Student: Which surface of the FAD assembly factor SdhE, from Psychrobacter arcticus, does this nanobody cover?

The target is: MTINNQPEPTNEQRRIIYQARRGLKELDFYFEPYIKELYLTAEAAEQESFAQMLTHEDPDLLDYFTNQSRPEDDAMWALVNKIKTWRHSKSLS

The starting nanobody is: QLQLVESGGGLVQAGGSMRLSCAASRNFEDAVYGWHRQAPGKQRELVAKILDKGTAYADSVKGRFTISRDNTKNTVYLQMNSLKVEDTAVYYCAAYLLVGEKLYWGQGTQVTVSS

A model of the two together, with the target as the first chain:
């Protein structure tokens, strides 16, 4: 799937996109479609929640995406699930 | 249960435009909605998908097709412009829900693009 109607990122948005590339296949599996396709058009509150999520350590992030734990913040948990839904929607066939 | 009903298909001349609609029986804000198509003898392929305001498109339709959603009507649209004979297919609306990993399909609407 290709990117459509993406705004030009600000310097802060570029920093967040770079930070989202964790170098772990399991996390990049989820974050890569989100940063390429959804992040730049998301509402500001969601973008801030994503930036805050990226401050969490990789083991904690892996636990969120494998349903082993969740963050305490409800908005962040909703965002984890949005990211999972978007990635897994590629199995539509 | 979620039911999806497509409408708006038909016959159109190449270069023309058409808008497909997909009425959903329930509102699922967390669902990914998509349009797929299947031409005779070919595999079904994803055309476009939408979650909230985010969209993605197949390369073959980028710049010509636009997916959109009207939450007040529980309806997803596919605006198809600059249609080509190669766009001839049955178009299916689909919805993916993470909870239960449920995938729902409509029954399809035929789009035929004549030269």
């Amino acid at each position: 799937m290709t990117i459509n109607n993406q705004p030009e990122p600000t310097n802060e948005q570029r920093r967040i996109i770079y930070q989202a590339r964790r170098g772990l296949k399991e996390l990049d599996f989820y974050f890569e479609p989100y940063i390429k396709e959804l992040y730049l058009t998301a509402e500001a509150a969601e973008q801030e929640s994503f930036a805050q999520m990226l401050t969490h350590e990789d083991p904690d992030l892996l636990d969120y995406f494998t349903n082993q734990s969740r963050p305490e913040d409800d908005a962040m948990w909703a965002l984890v699930n949005k990211i999972k839904t978007w990635r897994h929607s590629k199995s539509l066939s | 249960q979620l039911q999806l009903v497509e409408s708006g298909g038909g016959l159109v001349q190449a270069g023309g435009s058409m808008r497909l609609s997909c009425a959903a029986s329930r509102n699922f804000e967390d669902a990914v909605y998509g349009w797929h198509r299947q031409a005779p003898g070919k595999q079904r392929e994803l055309v476009a998908k939408i979650l909230d305001k985010g969209t993605a498109y197949a390369d073959s339709v980028k710049g010509r097709f636009t997916i959109s959603r009207d939450n007040t009507k529980n309806t997803v649209y596919l605006q198809m412009n600059s249609l080509k004979v190669e766009d001839t297919a049955v178009y299916y609306c689909a919805a993916y829900l993470l909870v239960g990993e449920k995938l729902y399909w409509g029954q399809g609407t035929q789009v035929t693009v004549s030269s």

Tutor: It mainly covers a helical stretch from target Asn81 to Leu92, along with the target's N-terminus. Numbering is sequential along each chain, not by an antibody scheme. All structures and binding effects here are computed predictions, not experimental measurements.

Student: The start is our first reference. In G54V/L98D, CDR2 Gly54 only grazes target Leu38, Thr41 and Trp86, while CDR3 Leu98 rests against target Asn81, Lys84 and Thr85. What happens?

Tutor: The pair is predicted to be deleterious. Val54 meets target Ile3, Leu38 and Trp86, and Asp98 forms a salt bridge with target Lys84, but binder Lys49 loses its hydrogen bond to target Ser89. Neither mutation can be blamed alone.

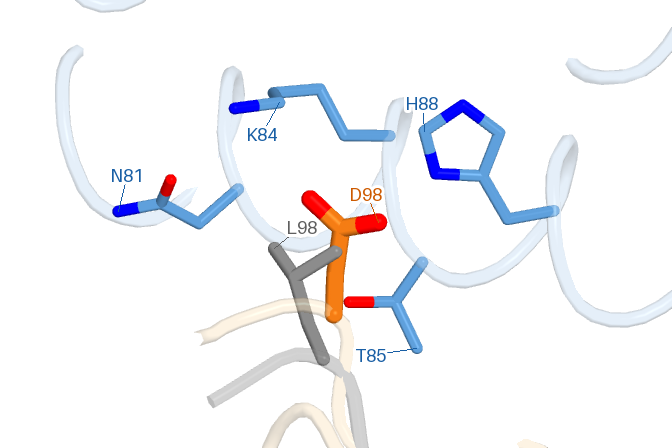
L98D beside target Asn81, Lys84, Thr85 and His88, with the old side chain gray, the new orange and target residues blue. Only one of the repeated predictions is pictured each time, with dashes for its possible hydrogen bonds; the text counts only contacts that most of the models share.

Student: And K49M/I50D? In CDR2, Lys49 lies against target Trp86 and bonds to Ser89, while binder Ile50 just brushes that tryptophan.

Tutor: This is predicted to be severely damaging. No reliable binding arrangement emerges, so contacts cannot explain why.

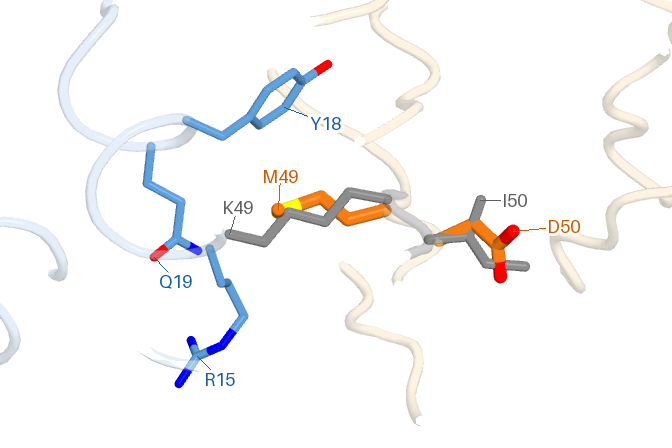
K49M/I50D near target Arg15, Tyr18 and Gln19, with the old binder overlaid on the new pose.

Student: D30L/K49S changes that lysine again, plus CDR1 Asp30, which skims target Thr85.

Tutor: It is expected to reduce affinity. Leu30 finds no lasting contact and Ser49 still touches target Trp86, but the binder shifts and its Val32 leaves target Thr85. The long lysine may help seat the binder, though its effect isn't isolated.

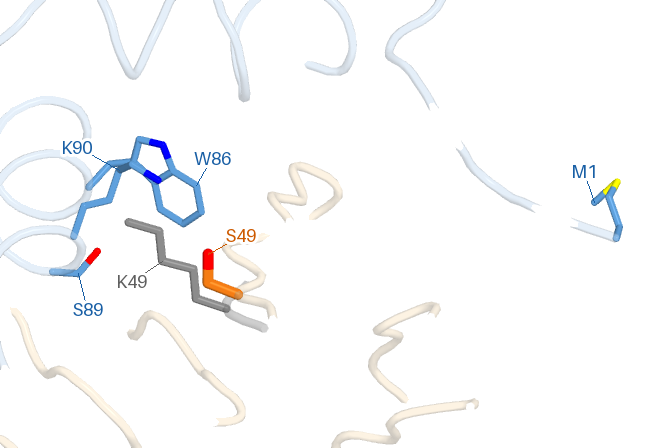
K49S with target Met1, Trp86, Ser89 and Lys90.

Student: What about A56H/Y57H in CDR2? Ala56 touches target Met1 and Trp86, and Tyr57 touches target Asn4 and bonds through its backbone to target Thr2.

Tutor: The pair is predicted to be slightly beneficial and becomes the reference. His56 keeps target Trp86 and hydrogen-bonds to target Glu37, which perhaps outweighs His57 having no stable contact.

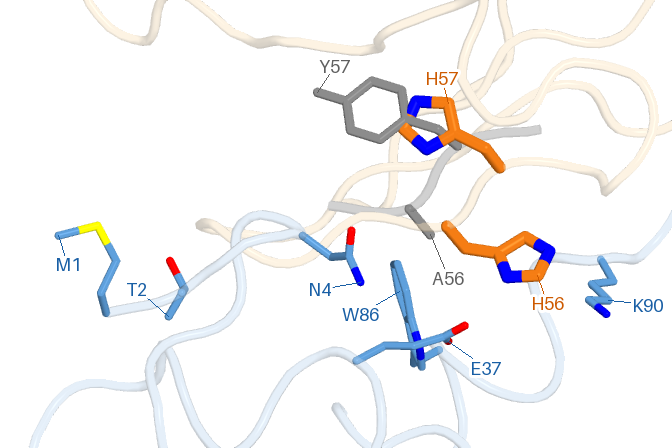
A56H/Y57H with target Met1, Thr2, Asn4, Glu37 and Trp86.

Student: G54H/L98N replaces the glycine, still scarcely touching anything, and Leu98, now against target Lys82 and Thr85.

Tutor: That is predicted to diminish binding sharply. His54 hydrogen-bonds to target Glu46, Asn98 keeps only target Thr85, and the pose moves. A bulky ring at 54 may force that move, but either mutation could contribute.

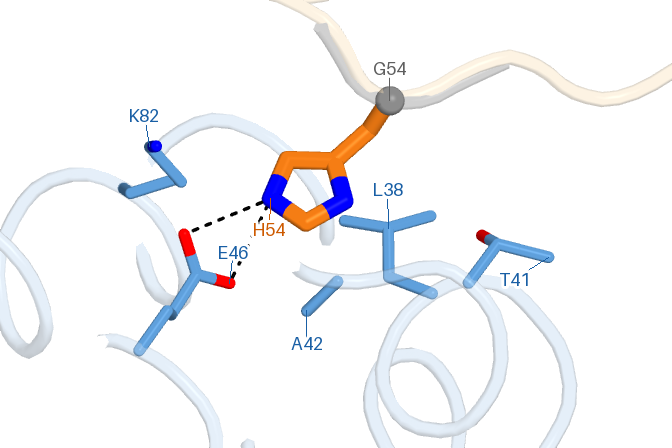
G54H with target Leu38, Ala42, Glu46 and Lys82, the old binder overlaid on the new pose.

Student: How does V32S fare? CDR1 Val32 sits against target Thr85, Trp86 and Ser89.

Tutor: Alone, it is predicted to be strongly deleterious, leaving no dependable pose. Valine probably supplies nonpolar packing that a small, polar serine cannot.

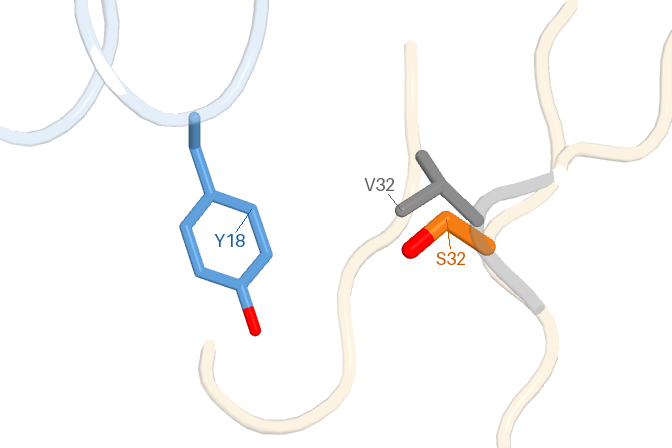
V32S near target Tyr18, the old binder overlaid on the new pose.

Student: And L98D by itself, replacing the leucine on target Lys82 and Thr85?

Tutor: It is predicted to be neutral, so the reference stands. Asp98 hardly reaches target Thr85, suggesting the leucine's packing is dispensable. That casts suspicion on Val54 in the first round, although the background differs.

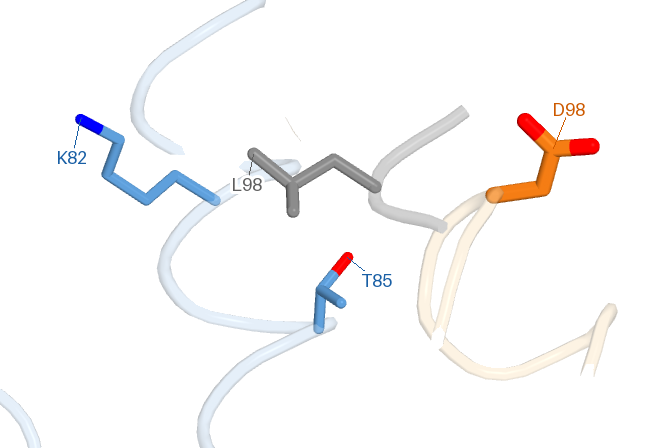
L98D with target Lys82 and Thr85.

Student: K49L/H56N changes two neighbors of target Trp86, which also hydrogen-bond to target Ser89 and Glu37, respectively.

Tutor: Together they are expected to reduce affinity greatly. The pose is too uncertain to interpret, though disturbing two contacts with the tryptophan is a plausible cause.

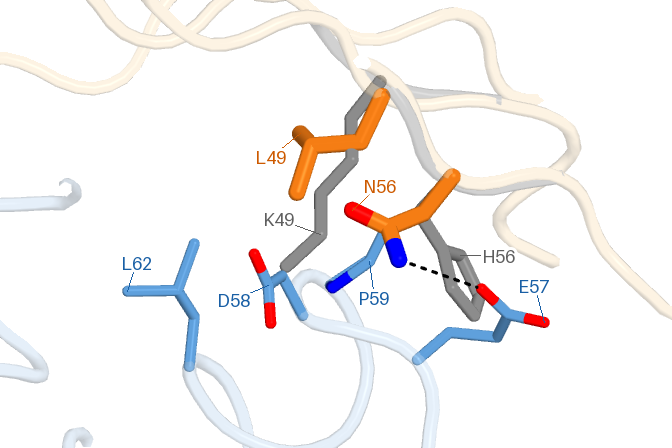
K49L/H56N near target Glu57, Asp58, Pro59 and Leu62, the old binder overlaid on the new pose.

Student: What of T55R/L98H? CDR2 Thr55 lightly touches target Glu37 and Trp86, and Leu98 still meets target Lys82 and Thr85.

Tutor: The pair is predicted to be tolerated, without gain, and isn't kept. Arg55 bonds to the backbone of target Ile3, and His98 touches target Asn81 and Thr85. Contacts with a possibly flexible terminus may be worth little.

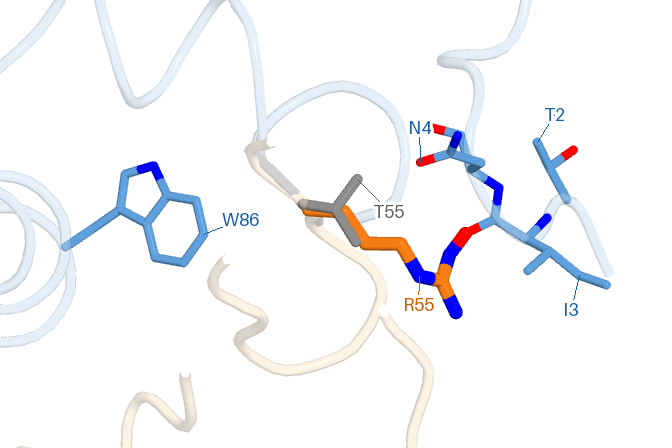
T55R with target Thr2, Ile3, Asn4 and Trp86.

Student: In H57Y/Y96F, His57 has no steady partner, and CDR3 Tyr96 lies on target Thr85 and Ser89.

Tutor: This is predicted to boost binding slightly, and both mutations carry forward. The restored Tyr57 only grazes target Asn5, while Phe96 covers target Thr85, His88, Ser89 and Leu92. The ring may settle better without its hydroxyl, but the credit can't be divided.

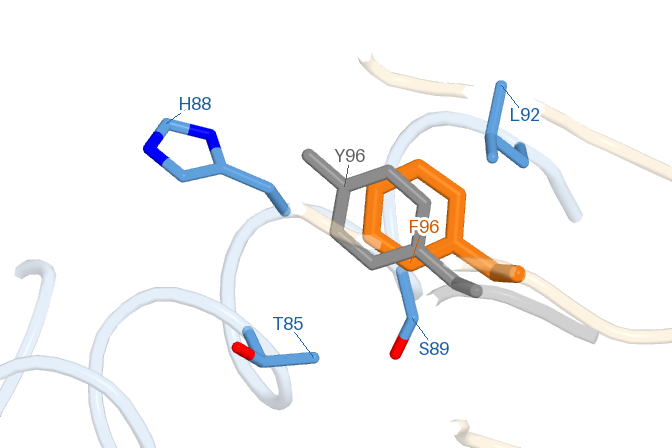
Y96F with target Thr85, His88, Ser89 and Leu92.

Student: And L51I/H56L? CDR2 Leu51 contacts target Lys82 and Trp86, and His56 contacts target Glu37 and Trp86.

Tutor: They are expected to enhance affinity, giving a new reference. Ile51 adds target Thr85. Leu56 gives up the hydrogen bond but touches target Ile3, Asn4, Glu37 and Trp86. Together they probably improve the nonpolar fit around the tryptophan.

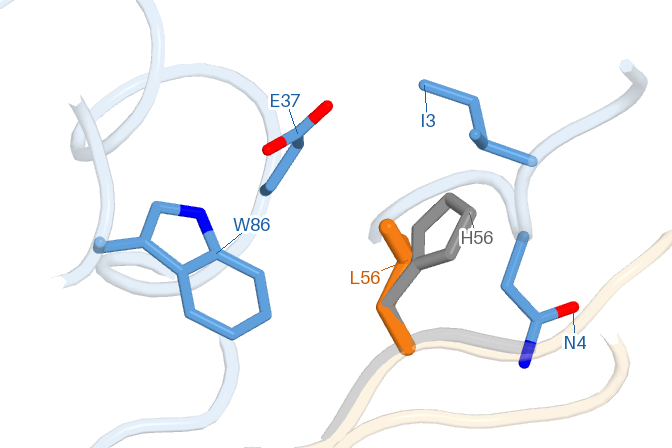
H56L with target Ile3, Asn4, Glu37 and Trp86, the old binder overlaid on the new pose.

Student: What does L56D do to that leucine's site?

Tutor: It is predicted to be highly damaging. Asp56 stays against target Glu37 and Trp86, so it likely repels the glutamate while offering the ring little hydrophobic surface.

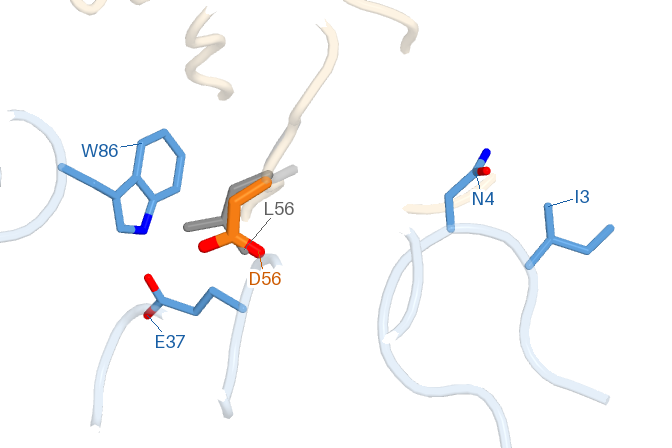
L56D with target Ile3, Asn4, Glu37 and Trp86.

Student: I51E/E101Y replaces Ile51, on target Lys82, Thr85 and Trp86, and CDR3 Glu101, which brushes target His88 and Leu92.

Tutor: The combination is predicted to diminish binding drastically, and no credible pose results. Burying a charge beside the tryptophan could be responsible, but Tyr101 can't be excluded.

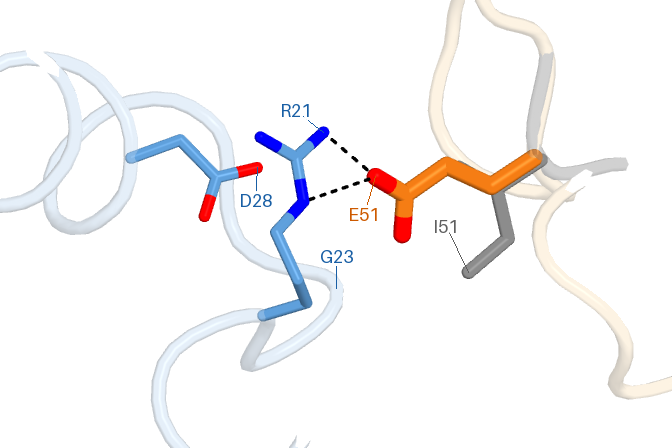
I51E near target Arg21, Gly23 and Asp28, the old binder overlaid on the new pose.

Student: How about F96I, at the ring spanning target Thr85, His88, Ser89 and Leu92?

Tutor: This one is predicted to be deleterious. Ile96 retains only target Ser89 and Leu92, and binder Leu98 loses target Thr85 and His88. Isoleucine seems too short to bridge these helical turns.

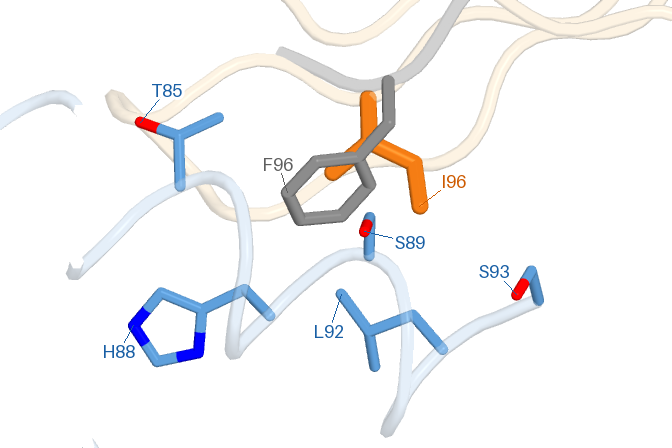
F96I with target Thr85, His88, Ser89 and Leu92.

Student: And G54S? The glycine now just grazes target Leu38.

Tutor: Serine is predicted to be advantageous and joins the reference. It rests on target Leu38 and hydrogen-bonds to target Lys82, which binder Asp52 now also presses against. A small hydroxyl-bearing side chain apparently fits where valine and histidine may not.

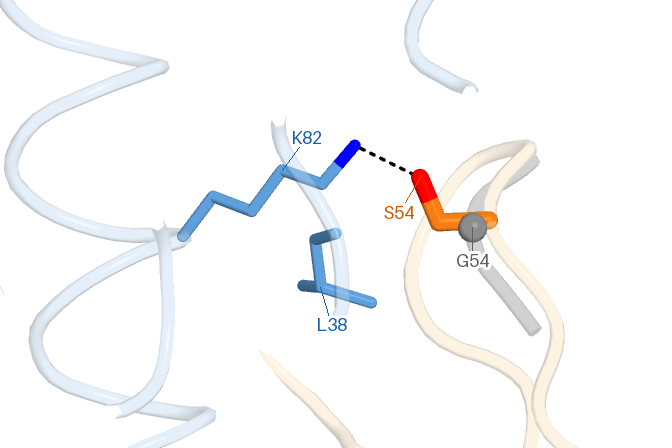
G54S with target Leu38 and Lys82.

Student: I51V/F96Q changes Ile51, on target Lys82, Thr85 and Trp86, and the ring reaching from target Thr85 to Leu92.

Tutor: The pair is expected to reduce affinity. Both positions lose target Thr85, and Gln96 also loses target Leu92, so thinner coverage of the helix is the likely cost.

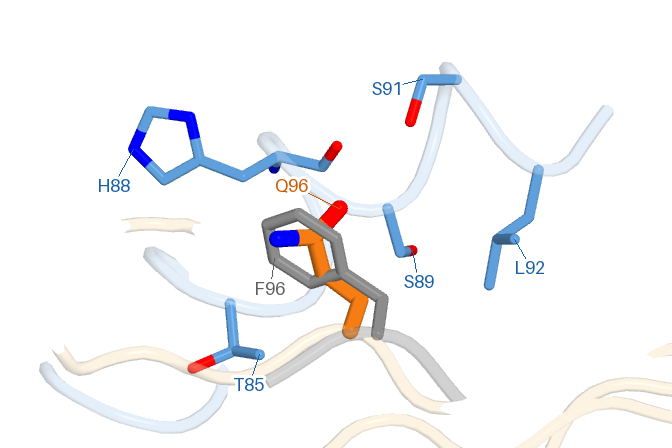
F96Q with target Thr85, His88, Ser89 and Leu92.

Student: Which design ranks highest overall?

Tutor: The reference from the G54S round, which carries L51I/G54S/A56L/Y96F relative to the start. It is predicted to bind far better than the start, with a confidently modelled interface.

Its sequence is: QLQLVESGGGLVQAGGSMRLSCAASRNFEDAVYGWHRQAPGKQRELVAKIIDKSTLYADSVKGRFTISRDNTKNTVYLQMNSLKVEDTAVYYCAAFLLVGEKLYWGQGTQVTVSS

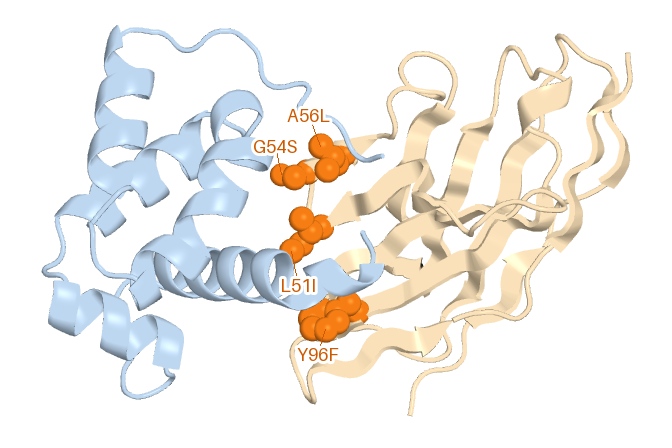
The whole final complex, with the target pale blue, the binder pale orange and side chains differing from the start as orange spheres.

Student: So what does this target want from a binder?

Tutor: The predictions favor nonpolar side chains around target Trp86, supplied by binder Val32, Ile51 and Leu56, and an aromatic ring at binder 96 lying along target Thr85 to Leu92. At the edge, they favor a small polar Ser54 bonding to target Lys82, beside that lysine's salt bridge with binder Asp52. Binder Lys49 looks worth keeping, although it is only ever changed in pairs, while binder 98 appears permissive.

On the binder, they disfavor serine at 32, a negative charge at 56 near target Glu37, and losing the ring at 96. Less certainly, they also disfavor an acidic residue at 51 and bulk at 54.